Client: A tyrosine on one strand of my target, a HutD family protein, is touched by several binder residues at once. What does the rest of the interface look like?

The target is: MIRYLPASARVPQPWKNGGGVTREIAVSPPGASMTDFDWRISMATVDIAGPFSAFEGIDRHLTVLEGYLHLTVDGYAHPLQAEQGLAFAGDVPAQGEPLGGPVTDLNVMTQRGRFMATVTVVAPQARLTPFAGATVLLACAPTVVCSHKFNIYDALWLDDWPTDGAVNGAGKLIRIDILSV

The starting minibinder is: MSKLEELLEKVRKNPDKFNYRAYKEMKELIEKEGKFEELLDFFREFFEKYPEKAKQGFFPAQLANFIEILQKHPELKEIKNDFSDLIKKYYKQ

Predicted complex (target, then binder):
């Protein structure tokens, strides 16, 4: 199945403390809640330094899309600029500090022991190699993917790849592969 | 012995030192030295000796982090597949 996930359809959810906004990109199964998802992909804008919510039994991958985030996980700092990310245990203390302005980040959450995510940057015009699990492609600039026009942060969810081979990305993409383990 | 190999040996002697700081150093050294086979052998040996650590969130996260680095090296796809097989072996138990 191939699903087009336009950024314009996302529902912004402001944080209670006013320090940011979260937008869900995709969730599996579709319609799953925060308590029963298999995996979840979201974007957030982080304006204020603070701790991240902890999620028992969840593995997490954070990738910076815009800005510069000082990410601390279990007491160890990992500076992340745009296109850099880190996988970490979602039930370990973590906090983020935006440096020099607001940060937009991408979050992938997976149920530990059932799913695992990897997140990579795909260069413009790269040939996309098929993957046996679910793949979500996120546009980082206006581009064309599989003959579809993508605005910035539009996404494509591929549960099965086309039989004729790799998907051709015309612009820079973030590729999220979800492996069933 | 390279700097990566020295760090791996230090972690072998004290597994509690395999933390997010050690990961950061391993990442810098693997990007510089390119000794991915030695890193794979380290993970195989480490999980054989400490199989319960594969169930702690830190260790799947570290395998994911190194798989992402290996995706930038298509000539190393067999090593990438071997890392993926470690995840399957230790999560299914």

Consultant: All structures and binding effects here are computed predictions, not measurements. That tyrosine, Tyr76, meets binder Asn19, Tyr20 and Arg21 around the start of helix 2. Binder helix 5 lies across the target strands bearing His61, Ala87 and Thr118, while helix 6 reaches target Met116 and Val181.

Client: Binder Ala64, in helix 5, grazes target Ala87 and Met116 through Thr118. What does Ala64Leu do?

Consultant: It is predicted to be neutral, so the starting design remains the incumbent, our best so far. Leucine also only skims the surface, apparently adding no useful packing.

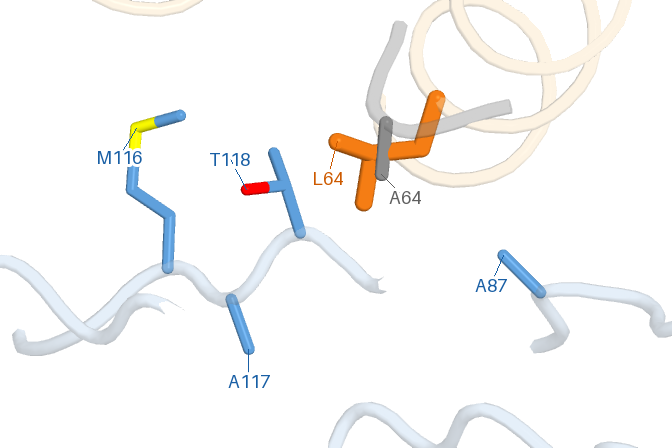
Ala64Leu near target Ala87, Met116 and Thr118, with the old side chain gray, the new one orange and target residues blue. Here and below, any dashes link polar atoms that lie close in one sampled model; the text follows the consensus of the predictions, so the two can differ.

Client: Lys24, in binder helix 2, brushes target Ala77, His78 and Pro79. What about Lys24Phe?

Consultant: That brings a large predicted gain and becomes the incumbent. The ring packs against target Tyr76, His78 and Leu86, probably burying a patch that charged lysine covers poorly. Elsewhere, binder Tyr91 gains hydrogen bonds to target Asp59 and the Gly113 backbone.

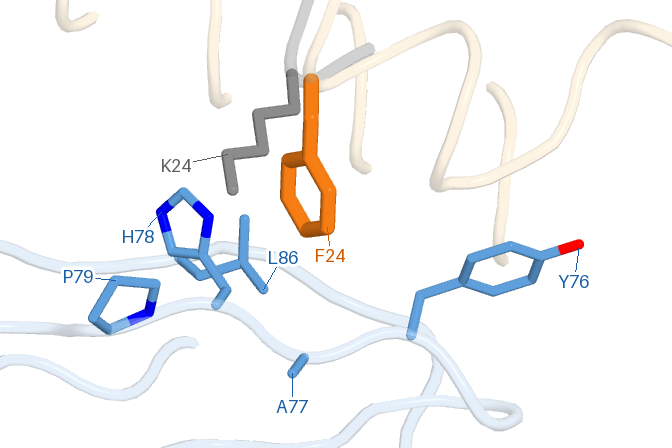
Lys24Phe beside target Tyr76, His78 and Leu86.

Client: And Arg21Lys/Gln93Lys? Binder Arg21 rests on target Tyr76, and the terminal Gln93 on target Gly113 and Arg114.

Consultant: The pair is predicted to stabilize the complex and is carried forward. Both lysines keep the old contacts, including a hydrogen bond between the tail's backbone and that of target Gly113. The contacts don't explain the gain, and neither edit can be credited alone.

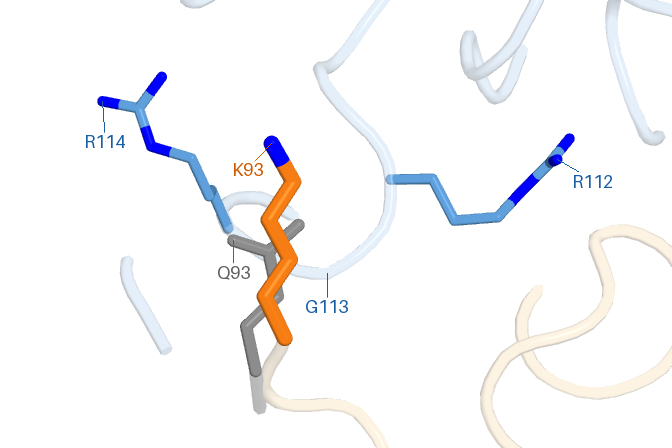
Gln93Lys beside target Arg112, Gly113 and Arg114.

Client: Binder Glu68, in helix 5, hydrogen-bonds to target His61 and the Val119 backbone, and lies against Thr118. How does Glu68Ala fare?

Consultant: It is predicted to be strongly deleterious. Alanine scarcely reaches target Val119 and Thr120, and losing both hydrogen bonds is the likely cost.

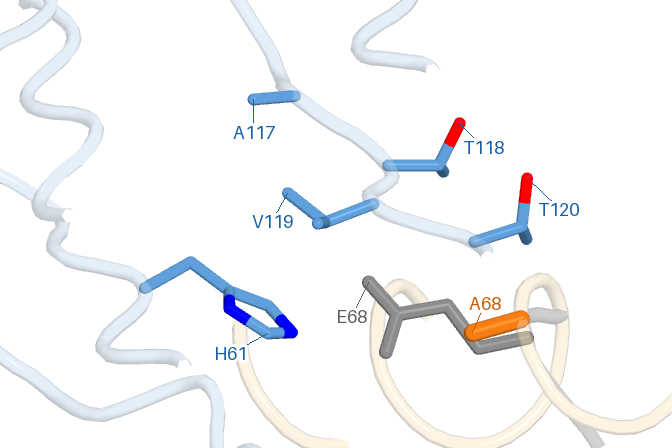
Glu68Ala with target His61, Thr118 and Val119.

Client: In the binder's tail, Lys92 touches target Val181, and Lys93 target Gly113 and Arg114. What about Lys92Ile/Lys93Arg?

Consultant: The predicted effect is negative. Isoleucine keeps the Val181 contact, but arginine loses the backbone hydrogen bond and only brushes Gly113. A looser tail may be responsible, though the edits aren't separated.

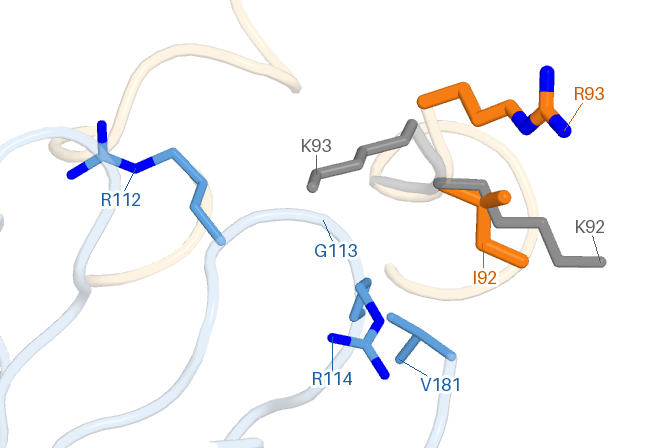
Lys92Ile/Lys93Arg near target Gly113, Arg114 and Val181.

Client: Binder Lys80, in helix 6, has no lasting target contact. Does Lys80Tyr matter?

Consultant: Little change is predicted, and the incumbent stays. Tyrosine just grazes target Phe131, so the position seems peripheral.

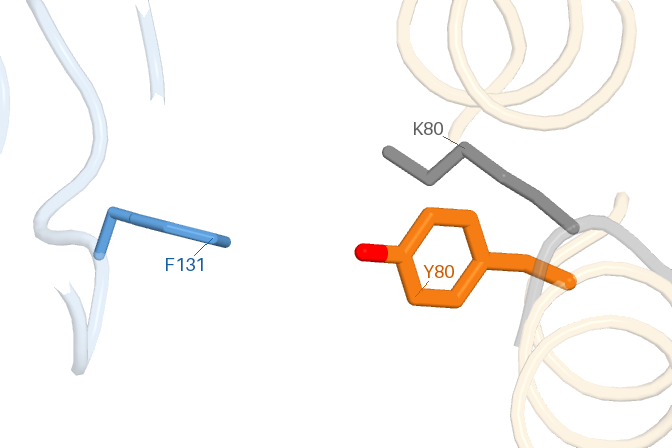
Lys80Tyr near target Phe131.

Client: In the same helix, Ile87 leans on target Met116. And Ile87Val?

Consultant: It is predicted to be neutral and isn't kept. Valine still meets Met116 and also touches target Leu179, suggesting that a smaller hydrophobic side chain suffices.

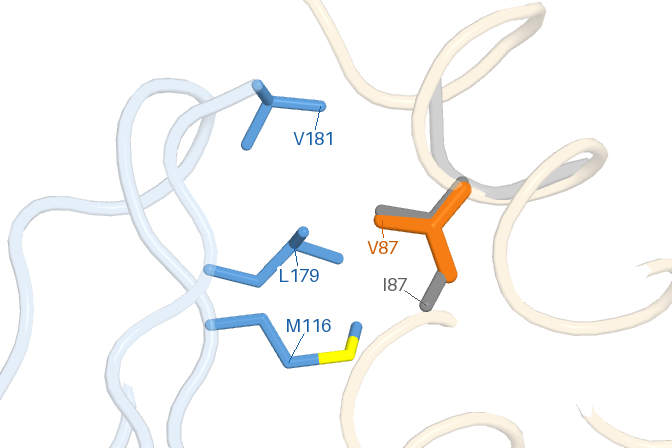
Ile87Val with target Met116, Leu179 and Val181.

Client: What about Pro60Ala, in binder helix 5, where proline lightly touches target Asp59?

Consultant: There is no clear predicted gain or loss, so proline stays. Alanine skims target Asp59 and Met116, and neither side chain appears to contribute much.

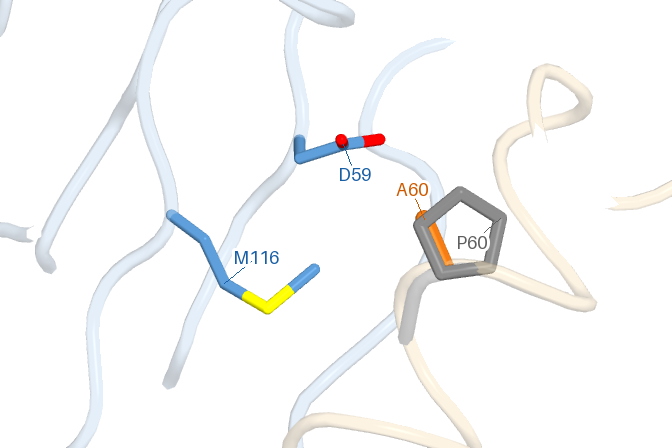
Pro60Ala near target Asp59 and Met116.

Client: Binder Asn65, also in helix 5, sits against target Ala87 and hydrogen-bonds to its backbone. What does Asn65Val do?

Consultant: It is predicted to destabilize the complex greatly. No reliable binding arrangement emerges, so there are no new contacts to interpret. Valine branches close to the backbone and may crowd this spot or strain the helix.

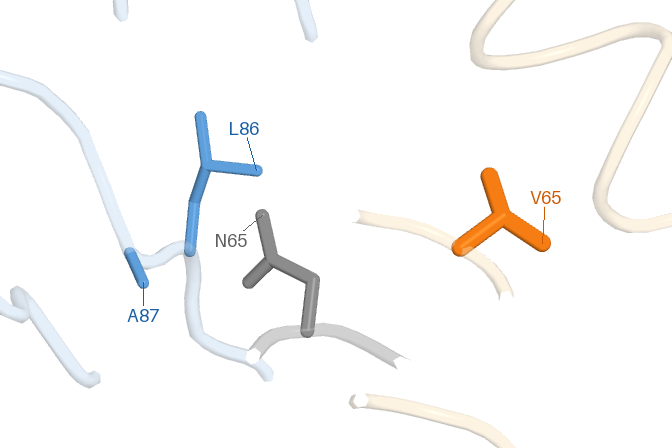
Asn65Val laid onto the earlier design's pose, by target Leu86 and Ala87.

Client: The incumbent's Phe24 lies against target His78 and Leu86. How does Phe24Leu compare?

Consultant: The predicted effect is neutral, and phenylalanine stays. Leucine packs against target Tyr76 instead, while binder Asn19 loses its hold there and binder Tyr20 gains a hydrogen bond to target His78. An aromatic ring seems optional.

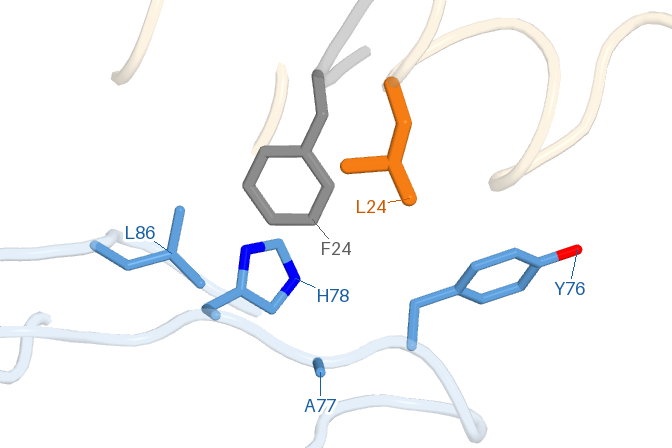
Phe24Leu among target Tyr76, His78 and Leu86.

Client: And Phe24Thr, at that same patch?

Consultant: That gives a large predicted loss. Threonine hardly reaches target His78 and is probably too short and polar to cover the patch.

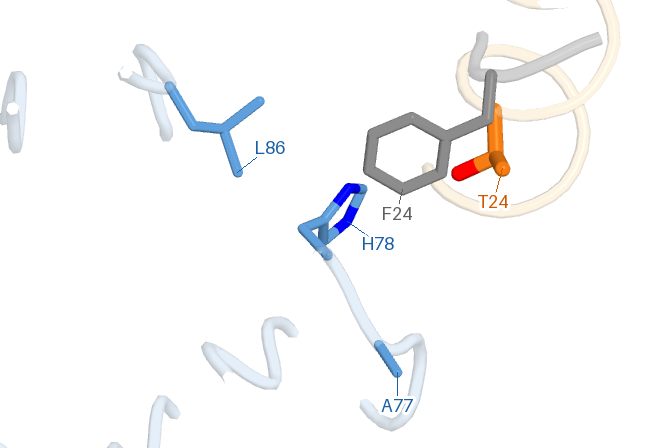
Phe24Thr beside target Ala77, His78 and Leu86.

Client: What about Phe24Asn/Tyr91Lys? Binder Tyr91, in helix 6, hydrogen-bonds to target Asp59 and Gly113 and touches Arg112 and Val181.

Consultant: This design is predicted to be strongly deleterious. Asparagine hydrogen-bonds to target His78 but lacks the ring's packing, and lysine keeps only the Val181 contact. Either edit, or both, could be responsible.

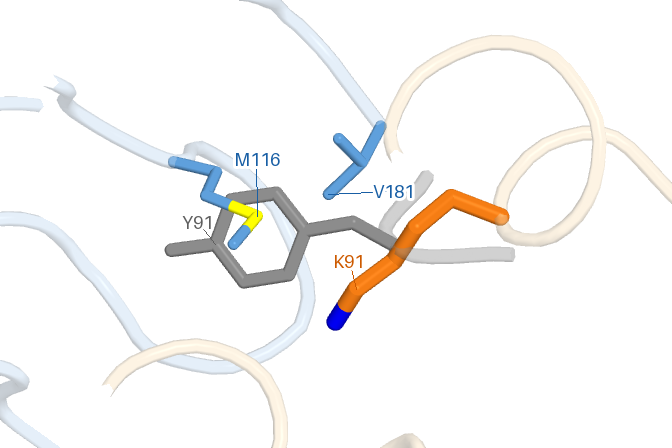
Tyr91Lys near target Met116 and Val181, with the old binder laid onto the new pose.

Client: Phe24Lys swaps the ring on target His78 and Leu86 for the original residue. What happens?

Consultant: The predicted effect is strongly negative. Lysine merely grazes target Ala77, which supports hydrophobic burial as this position's contribution.

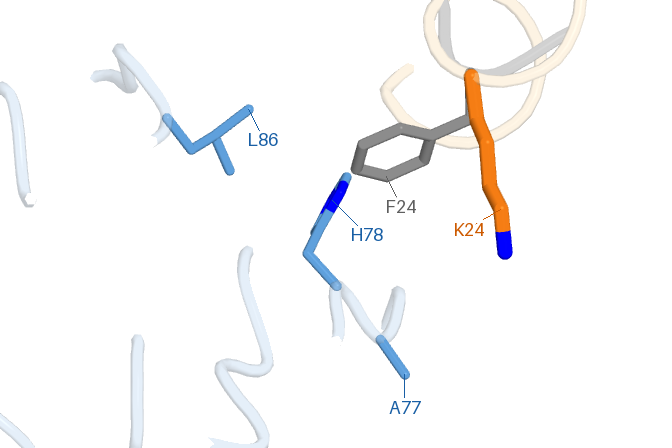
Phe24Lys beside target Ala77, His78 and Leu86.

Client: And Glu68Tyr, replacing the glutamate bonded to target His61 and Val119?

Consultant: It is predicted to destabilize the complex markedly. Tyrosine touches both residues, but its hydrogen bond goes to the backbone of target Glu83. Bulk apparently cannot replace the carboxylate's bonds.

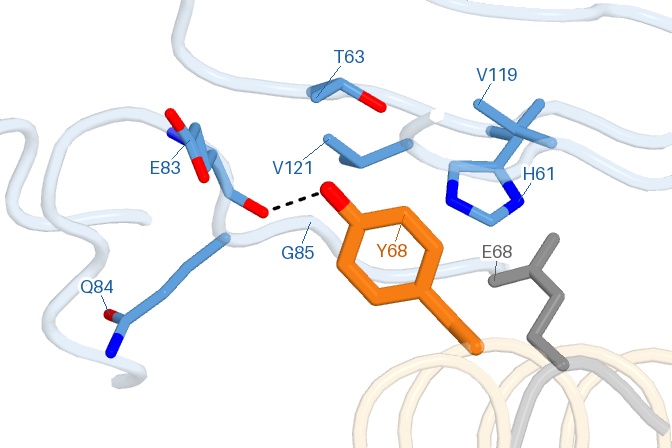
Glu68Tyr with target His61, Glu83 and Val119.

Client: Glu68Val/Lys88Val changes that glutamate and a helix 6 lysine that brushes target Val181. How does it fare?

Consultant: It gives a predicted loss, so the incumbent stays. Binder Val68 packs along target Thr118, Val119 and Thr120 without the hydrogen bonds, and binder Val88 makes no steady contact. That packing may soften the loss relative to alanine, but the paired edit leaves this uncertain.

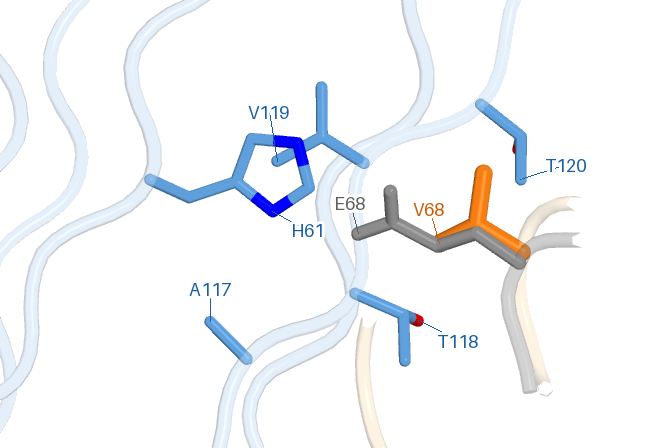
Glu68Val with target His61, Thr118, Val119 and Thr120.

Client: What about Asn65Ala, at the asparagine bonded to the backbone of target Ala87?

Consultant: It is predicted to be beneficial and becomes the incumbent. Alanine gives up that bond and only skims Ala87, while binder Lys92 gains a hydrogen bond to the backbone of target Val181. Given valine's result, a small, helix-favoring residue may simply fit better here.

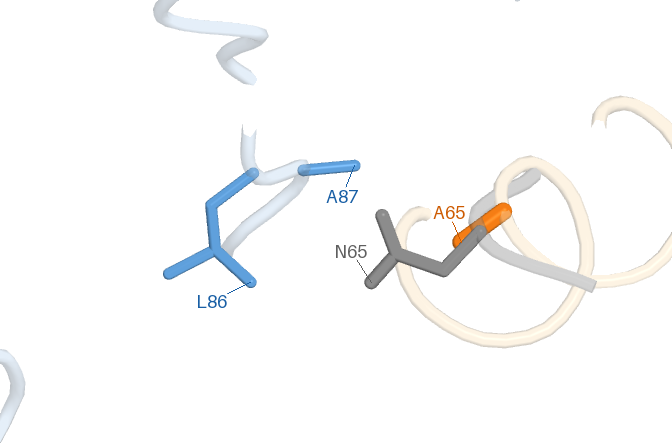
Asn65Ala beside target Leu86 and Ala87.

Client: Binder Tyr23, in helix 2, rests on target Leu86 and hydrogen-bonds to the Ala87 backbone. Gly57, in a binder loop, grazes target Asp59, Ala89 and Arg112. What does Tyr23Phe/Gly57Val do?

Consultant: The predicted loss is large, and the pair is dropped. The binder can't be placed with confidence. Removing the hydroxyl or crowding a glycine loop could each be the cause.

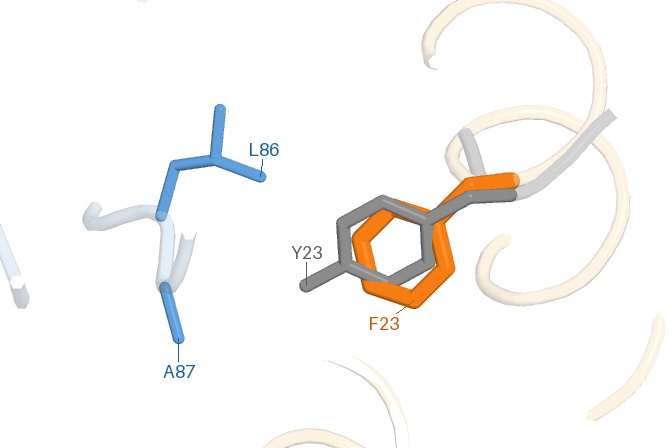
Tyr23Phe laid onto the earlier design's pose, by target Leu86 and Ala87.

Client: Which design is best overall?

Consultant: The one carrying Arg21Lys/Lys24Phe/Asn65Ala/Gln93Lys, with a large predicted gain over the start and a confidently modelled interface.

Its sequence is: MSKLEELLEKVRKNPDKFNYKAYFEMKELIEKEGKFEELLDFFREFFEKYPEKAKQGFFPAQLAAFIEILQKHPELKEIKNDFSDLIKKYYKK

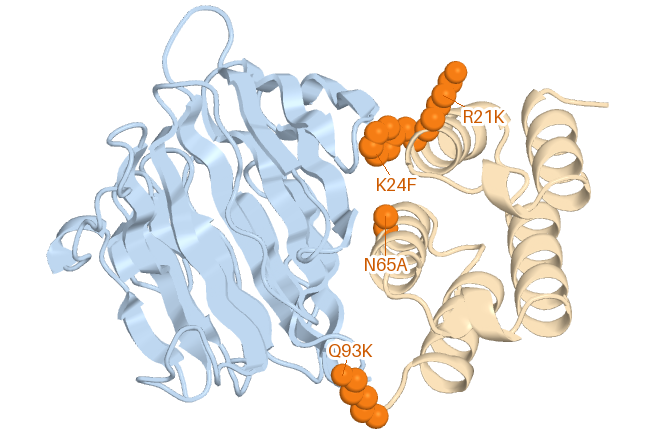
The final complex, with the target pale blue, the binder pale orange and side chains that differ from the start as orange spheres.

Client: So what does this target want from a binder?

Consultant: The predictions favor a sizeable hydrophobic residue, phenylalanine or leucine, at binder position 24, facing the target's Tyr76, His78 and Leu86 patch. They favor glutamate at 68, bonded to target His61 and the Val119 backbone, and alanine at 65, beside target Ala87. Lysines at 21 and 93 are favored as a pair. Binder Asn19, Tyr20 and Tyr23 also supply packing and hydrogen bonds, though no design isolates their value, while positions 60, 64, 80 and 87 tolerate the edits tried.

The predictions argue against short polar or charged residues at 24, valine at 65 and replacing Glu68. The combined edits also advise caution around binder Tyr23, Gly57, Tyr91 and the tail.